# Exploring a minibinder interface with an SCP2 domain-containing protein

The target is an SCP2 domain-containing protein from Actinomycetota.

Target sequence: MSPGSGSESVAEPSGITALIDGLVRQNLRRDPTRRLLRADVVTIEAVDADVSVSILPSDGGIAVVDGRDPGARVVVSASSTKLLELAGAPLRFGLPDVFSRAGRAVIGDLLARRIRVRGLVRHLGTVRRLTVLLSAR

Starting minibinder: MDEEAREKRRRLYLELIELFERIVRRLNKEYGKDYDEDVKAFERLLEKVRRRIEKAFDEKEEEEADFYFILFLEFFIMYLEYFLR

Predicted structure:
């Protein structure tokens, strides 16, 4: 049984933020080439949980923080289930592989607007790098 | 210039899409790939994207048309890599 938390000055990150942070750390350990460029500021919105997470590249690595970043070049919005499906999809050139069933399912969700990606046209390179960074594969 | 430029862009995108769709169908038939379920699903996906581009232009949603056209180009590049390796 845990007593209620005190009036601590630091709020805990959302569970989704912690999961994304863990995935980023794991992926960078196993594959250091999965990096973002300096300008690749990204926000991910889990619309079913009403939670946003931002990914901020830096010289020392990648910071994963709660909330939207108003400077995000790319904003990905989807339900938590669809975000997981995206992370599990096979990739080709940093995009879902349309020659796999799972890749086509993700593209179908994009076409149906169940997954929305603001900035895809203008910042396709950021989208490819983000997709690779966050891929479970 | 807005409407005239939009119609030129629409025509360009659709002409390129038709060319690429013909290339895909010709290659699939010539190399016996028209039976492959992943290739058939890919062809259906391309057709779906083309219809989204047409609809976007009909609704004067130019940015949405650009979005789908970029997807079409990426999928065609994936096809070439898949097919020619």
């Amino acid at each position: 049984m845990s007593p209620g938390s005190g009036s601590e000055s630091v709020a805990e990150p959302s569970g989704i933020t912690a999961l994304i942070d863990g995935l980023v750390r794991q992926n960078l350990r196993r594959d250091p080439t999965r990096r973002l460029l300096r300008a690749d500021v990204v926000t991910i919105e889990a619309v079913d949980a009403d939670v946003s997470v931002s990914i901020l590249p830096s010289d020392g690595g990648i910071a994963v923080v709660d909330g939207r970043d108003p400077g995000a070049r790319v904003v990905v919005s989807a339900s938590s289930t669809k975000l997981l499906e995206l992370a599990g999809a096979p990739l080709r050139f940093g995009l879902p592989d349309v020659f796999s069933r799972a890749g086509r399912a993700v593209i179908g969700d994009l076409l149906a607007r169940r997954i929305r990606v603001r900035g895809l046209v203008r910042h396709l390179g950021t989208v490819r790098r983000l997709t690779v960074l966050l891929s479970a594969r | 210039m807005d409407e005239e430029a939009r119609e030129k862009r629409r025509r360009l995108y659709l002409e390129l899409i038709e060319l690429f769709e013909r290339i895909v169908r010709r290659l699939n038939k010539e190399y016996g790939k028209d039976y492959d379920e992943d290739v058939k699903a890919f062809e259906r996906l391309l057709e779906k994207v083309r219809r989204r581009i047409e609809k976007a232009f009909d609704e004067k949603e130019e940015e949405e048309a650009d979005f789908y056209f970029i997807l079409f180009l990426e999928f065609f590049i994936m096809y070439l890599e898949y097919f020619l390796r």

All structures and binding effects described here are computed predictions, not measurements.

## Round 1: F75L

Binder F75, in helix 3, rests against target V98 and I107. After F75L, predicted binding is worse than that of the incumbent, the best design so far, which here is the starting sequence.

Leucine keeps V98 but loses I107. Although binder L71 picks up I107 and M78 reaches target P96, the smaller side chain probably fills this hydrophobic space less well.

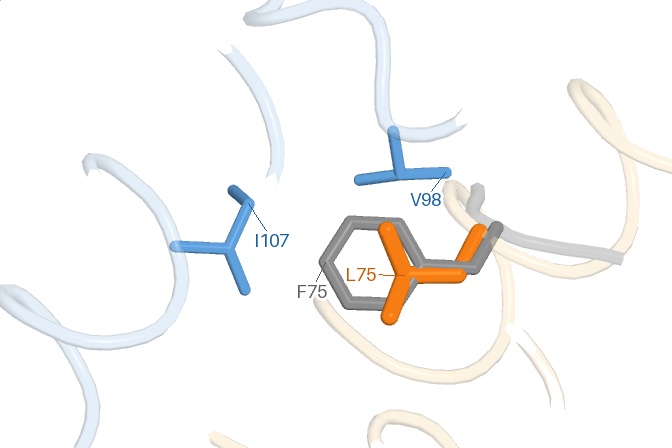
F75L beside target V98 and I107, with the old side chain gray, the new one orange and target residues blue. Dashes in these pictures mark polar contacts in a single prediction; only those that persist from model to model count as bonds in the text.

## Round 2: R52K

Binder R52, in helix 2, lies against target L111 and hydrogen-bonds to its backbone. Looking at R52K, the predicted verdict is favorable, and this design becomes the incumbent.

Lysine preserves both interactions, while binder D38 gains contact with target F99. The slimmer side chain may fit more easily, but the local contacts do not explain the gain.

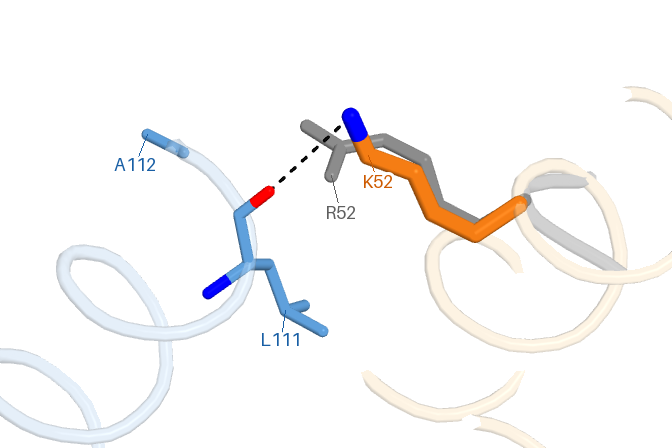
R52K with target L111 and A112.

## Round 3: A41D

Binder A41, in helix 2, touches target R104. In the model, A41D appears detrimental to binding and is dropped.

Aspartate forms a salt bridge with R104, and binder M78 gains target F93, but binder D38 loses F99. D38 already pairs with R104, so a second carboxylate a helical turn away may compete with it. Aspartate also favors helices less than alanine does.

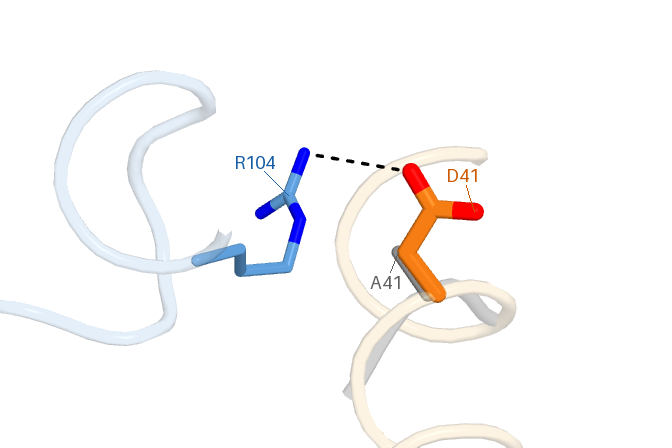
A41D with target R104.

## Round 4: F67Y

Binder F67, in helix 3, nestles among target L110, L120 and V121. According to the prediction, F67Y makes the binder worse at holding the target, so F67 stays.

Tyrosine retains L120 but trades L110 and V121 for target R113, and binder L71 switches from L110 to L120. The polar hydroxyl plausibly draws the ring away from its nonpolar seat.

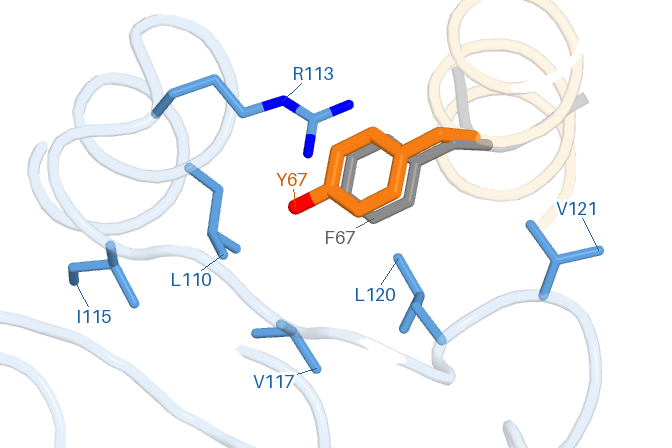
F67Y amid target L110, R113, L120 and V121.

## Round 5: L45D

Binder L45, in helix 2, contacts target V98 and I107. Given L45D, the model would expect greatly diminished binding, and the incumbent stands.

No reliable bound arrangement emerges, so there are no new contacts to interpret. A likely cause is the cost of stripping water from a charged group and placing it against hydrocarbon side chains.

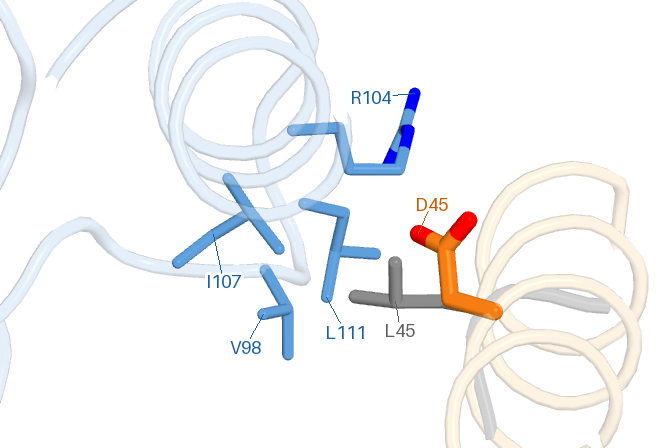
L45D with target V98, R104, I107 and L111.

## Round 6: F67R

This substitution again replaces the binder ring that meets target L110, L120 and V121. Predicted binding after F67R is far worse than the incumbent's, and F67 is kept.

Arginine still touches L120 and V121, but loses L110 and brings positive charge close to target R113. As with tyrosine, polarity seems unwelcome here, and repulsion probably adds to the penalty.

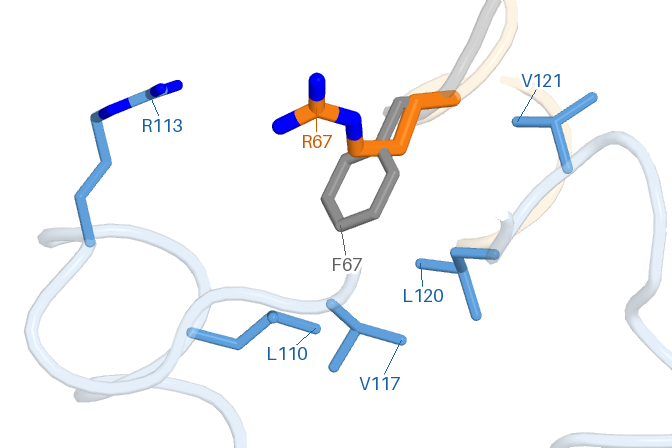
F67R amid target L110, R113, L120 and V121.

## Round 7: Y82M

Binder Y82, near the end of helix 3, leans on target F99. For Y82M, the computed verdict is strongly unfavorable, and tyrosine remains.

Methionine also reaches F99, so the contacts alone do not explain the drop. A flexible chain may be a poor replacement for a broad, rigid ring against an aromatic partner.

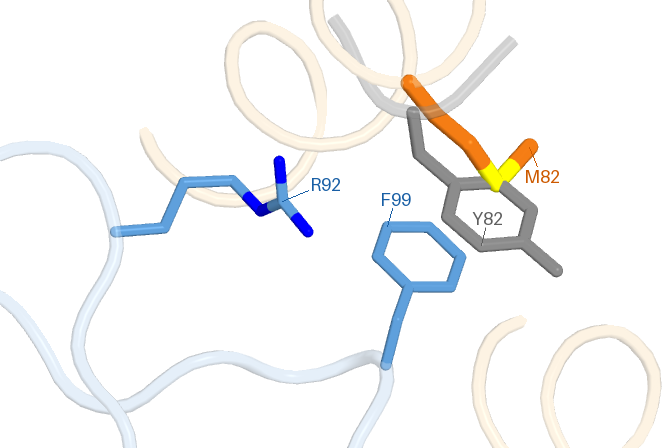
Y82M with target R92 and F99.

## Round 8: F75L

F75L returns, now alongside K52, replacing the binder ring that touches target V98 and I107. It appears detrimental to predicted binding and is discarded.

Leucine again holds only V98, strengthening the inference that this position needs enough reach to meet I107 too.

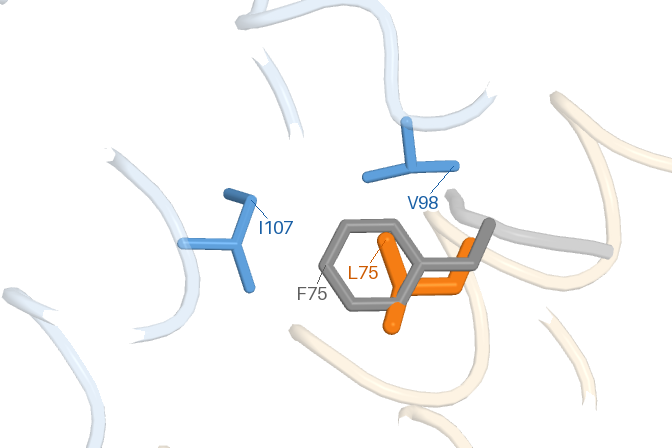
F75L with target V98 and I107.

## Round 9: Y79F

Binder Y79, in helix 3, sits against target F99. The prediction is that Y79F leaves the binder essentially no better or worse at holding the target, so the incumbent keeps Y79.

Phenylalanine maintains the contact, suggesting that the hydroxyl contributes little.

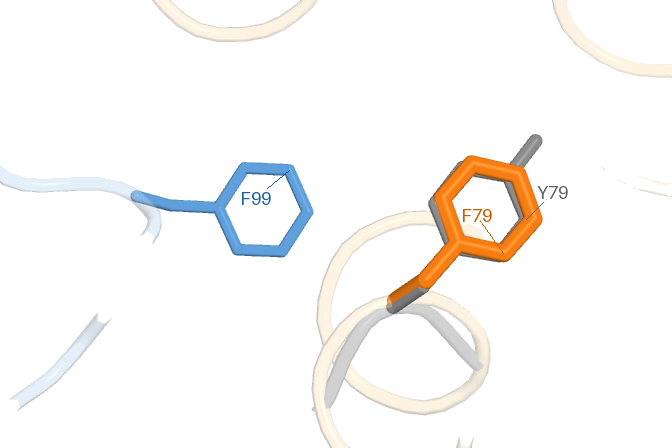
Y79F with target F99.

## Round 10: Y82I

Isoleucine now replaces binder Y82, the neighbor of target F99. Given Y82I, the model expects sharply diminished binding, and the substitution is set aside.

The complex cannot be modelled with confidence. Isoleucine is hydrophobic but, like methionine, lacks the flat aromatic face that F99 may prefer.

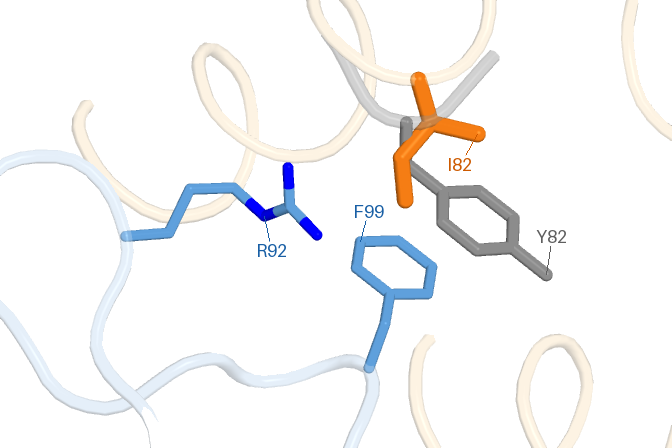
Y82I with target R92 and F99.

## Round 11: F75Y

F75Y adds a hydroxyl to the binder ring lying against target V98 and I107. Binding is predicted to be much worse than the incumbent's, so F75 stays.

Tyrosine keeps both contacts and hydrogen-bonds to the backbone of target P96, while binder M78 gains target D97. However, binder L45 loses V98, and binder F67 and L71 both lose target L110. Accommodating the hydroxyl apparently disturbs more packing than the hydrogen bond repays. With leucine falling short, phenylalanine looks like a close fit.

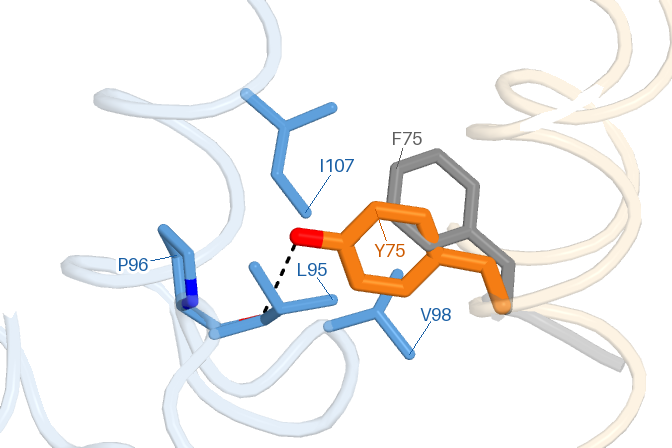
F75Y with target L95, P96, V98 and I107.

## Round 12: E81D

Binder E81, in helix 3, touches target R92 and F93 and forms a salt bridge with R92. The predicted verdict on E81D is favorable, making the design with K52 and D81 the incumbent.

Aspartate preserves these interactions, and binder M78 now also meets target F99. The shorter acid may let the helix settle more snugly against this target loop.

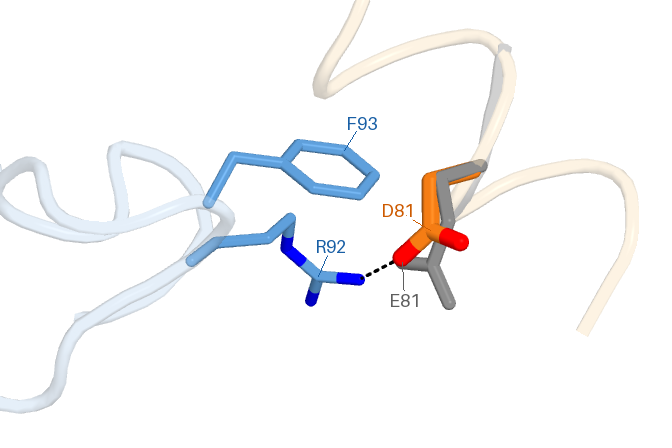
E81D with target R92 and F93.

## Round 13: Y82M

Y82M is tried again, this time next to D81, removing the binder ring that contacts target F99. It appears detrimental to binding in the model and is not retained.

Methionine still touches F99. The penalty is milder than in round 7, but again points to a preference for the ring.

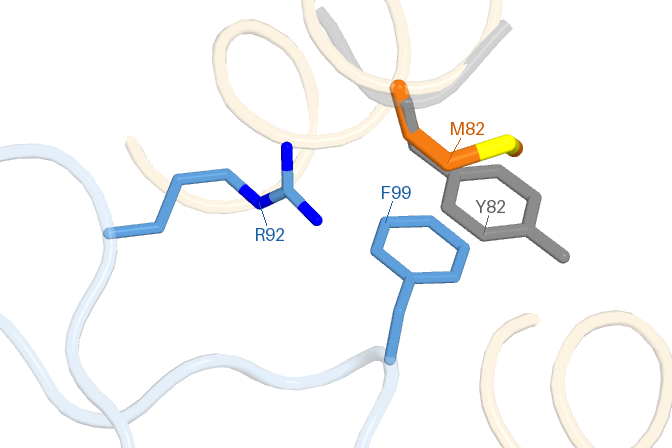
Y82M with target R92 and F99.

## Round 14: Y82S

Y82S puts a small polar residue where binder Y82 meets target F99. According to the prediction, the binder becomes worse at holding the target, and Y82 stays.

Serine loses F99 and only grazes target R92. Every replacement tried here lacks a ring and does worse, although the contacts leave unclear why serine's penalty is smaller than isoleucine's was.

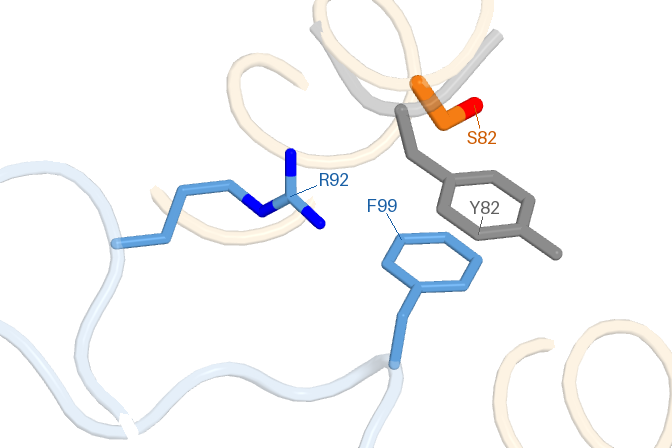
Y82S with target R92 and F99.

## Round 15: E64D

Binder E64, in helix 3, just brushes target R113. Given E64D, the model would expect essentially unaltered binding, and E64 is retained.

Aspartate makes a salt bridge with R113. At the edge of an interface, such a pair may gain little over leaving both charges in water.

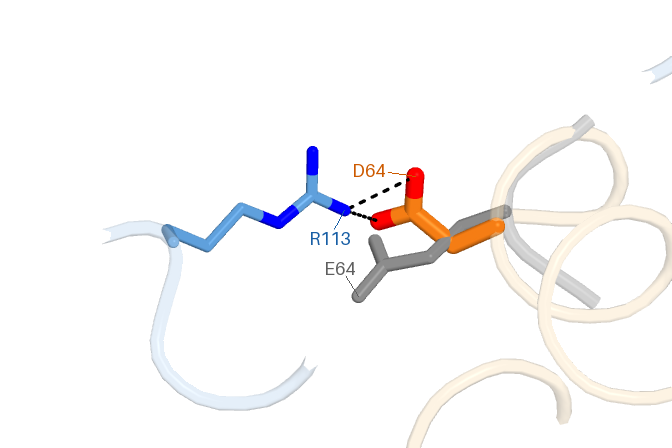
E64D with target R113.

## Round 16: M78W

Binder M78, in helix 3, fits among target R92, L95, V98 and F99. After M78W, predicted binding is far worse than the incumbent's, and methionine remains.

The model finds no trustworthy placement for the binder. Tryptophan is probably too bulky and rigid for a space that methionine can bend to fit.

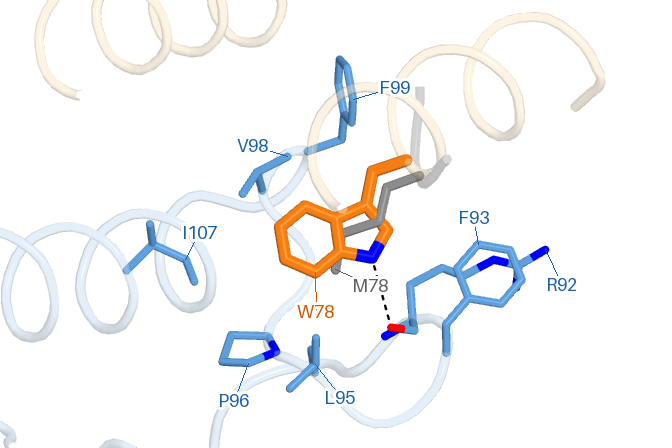
M78W amid target R92, L95, V98 and F99.

## Round 17: Y68F

Binder Y68, in helix 3, lies against target L111. For Y68F, the computed verdict is neutral, and the incumbent is unchanged.

Phenylalanine keeps the L111 contact, so this hydroxyl also seems dispensable.

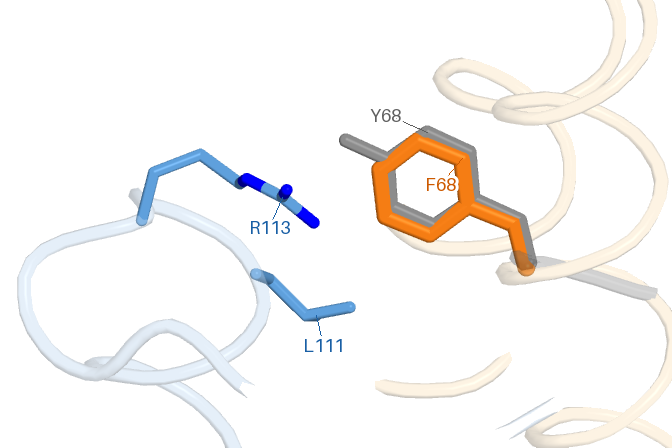
Y68F with target L111 and R113.

## The final design

The best design overall carries R52K+E81D and is predicted to bind far better than the starting one, with a confidently modelled interface.

Final minibinder: MDEEAREKRRRLYLELIELFERIVRRLNKEYGKDYDEDVKAFERLLEKVRRKIEKAFDEKEEEEADFYFILFLEFFIMYLDYFLR

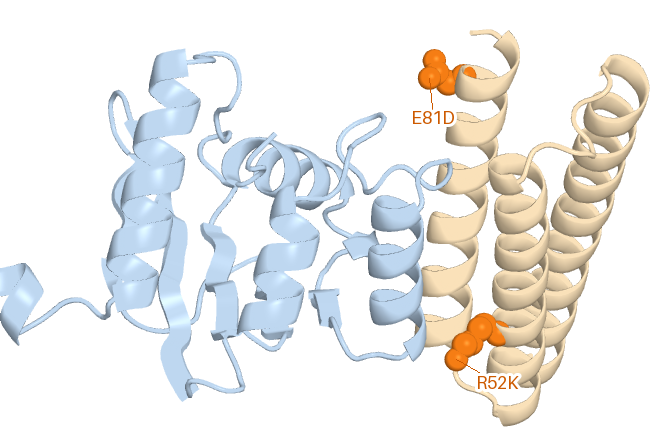
The final complex, with the target pale blue, the binder pale orange and the side chains that differ from the start as orange spheres.

## What this target wants from a binder

The predictions favor a closely fitted hydrophobic core on binder helices 2 and 3. That means L45 and F75 against target V98 and I107, F67 against target L110, L120 and V121, and flexible M78 against the target loop bearing L95, V98 and F99. Binder position 82 does best with its tyrosine ring beside target F99, while positions 68 and 79 accept either tyrosine or phenylalanine.

Around this core, the models prefer binder K52 at the backbone of target L111 and the short acid D81 at target R92. Binder D38 and E74 also pair with target R104 and R128, though neither was varied.

The predictions argue against charge at binder positions 45 and 67, hydroxyls on the rings at 67 and 75, a smaller residue at 75, a bulky one at 78 and loss of the ring at 82. Nor do they reward polar contacts for their own sake: a new salt bridge leaves predicted binding about level at 64 and accompanies a loss at 41. They favor polar interactions that leave the hydrophobic packing intact.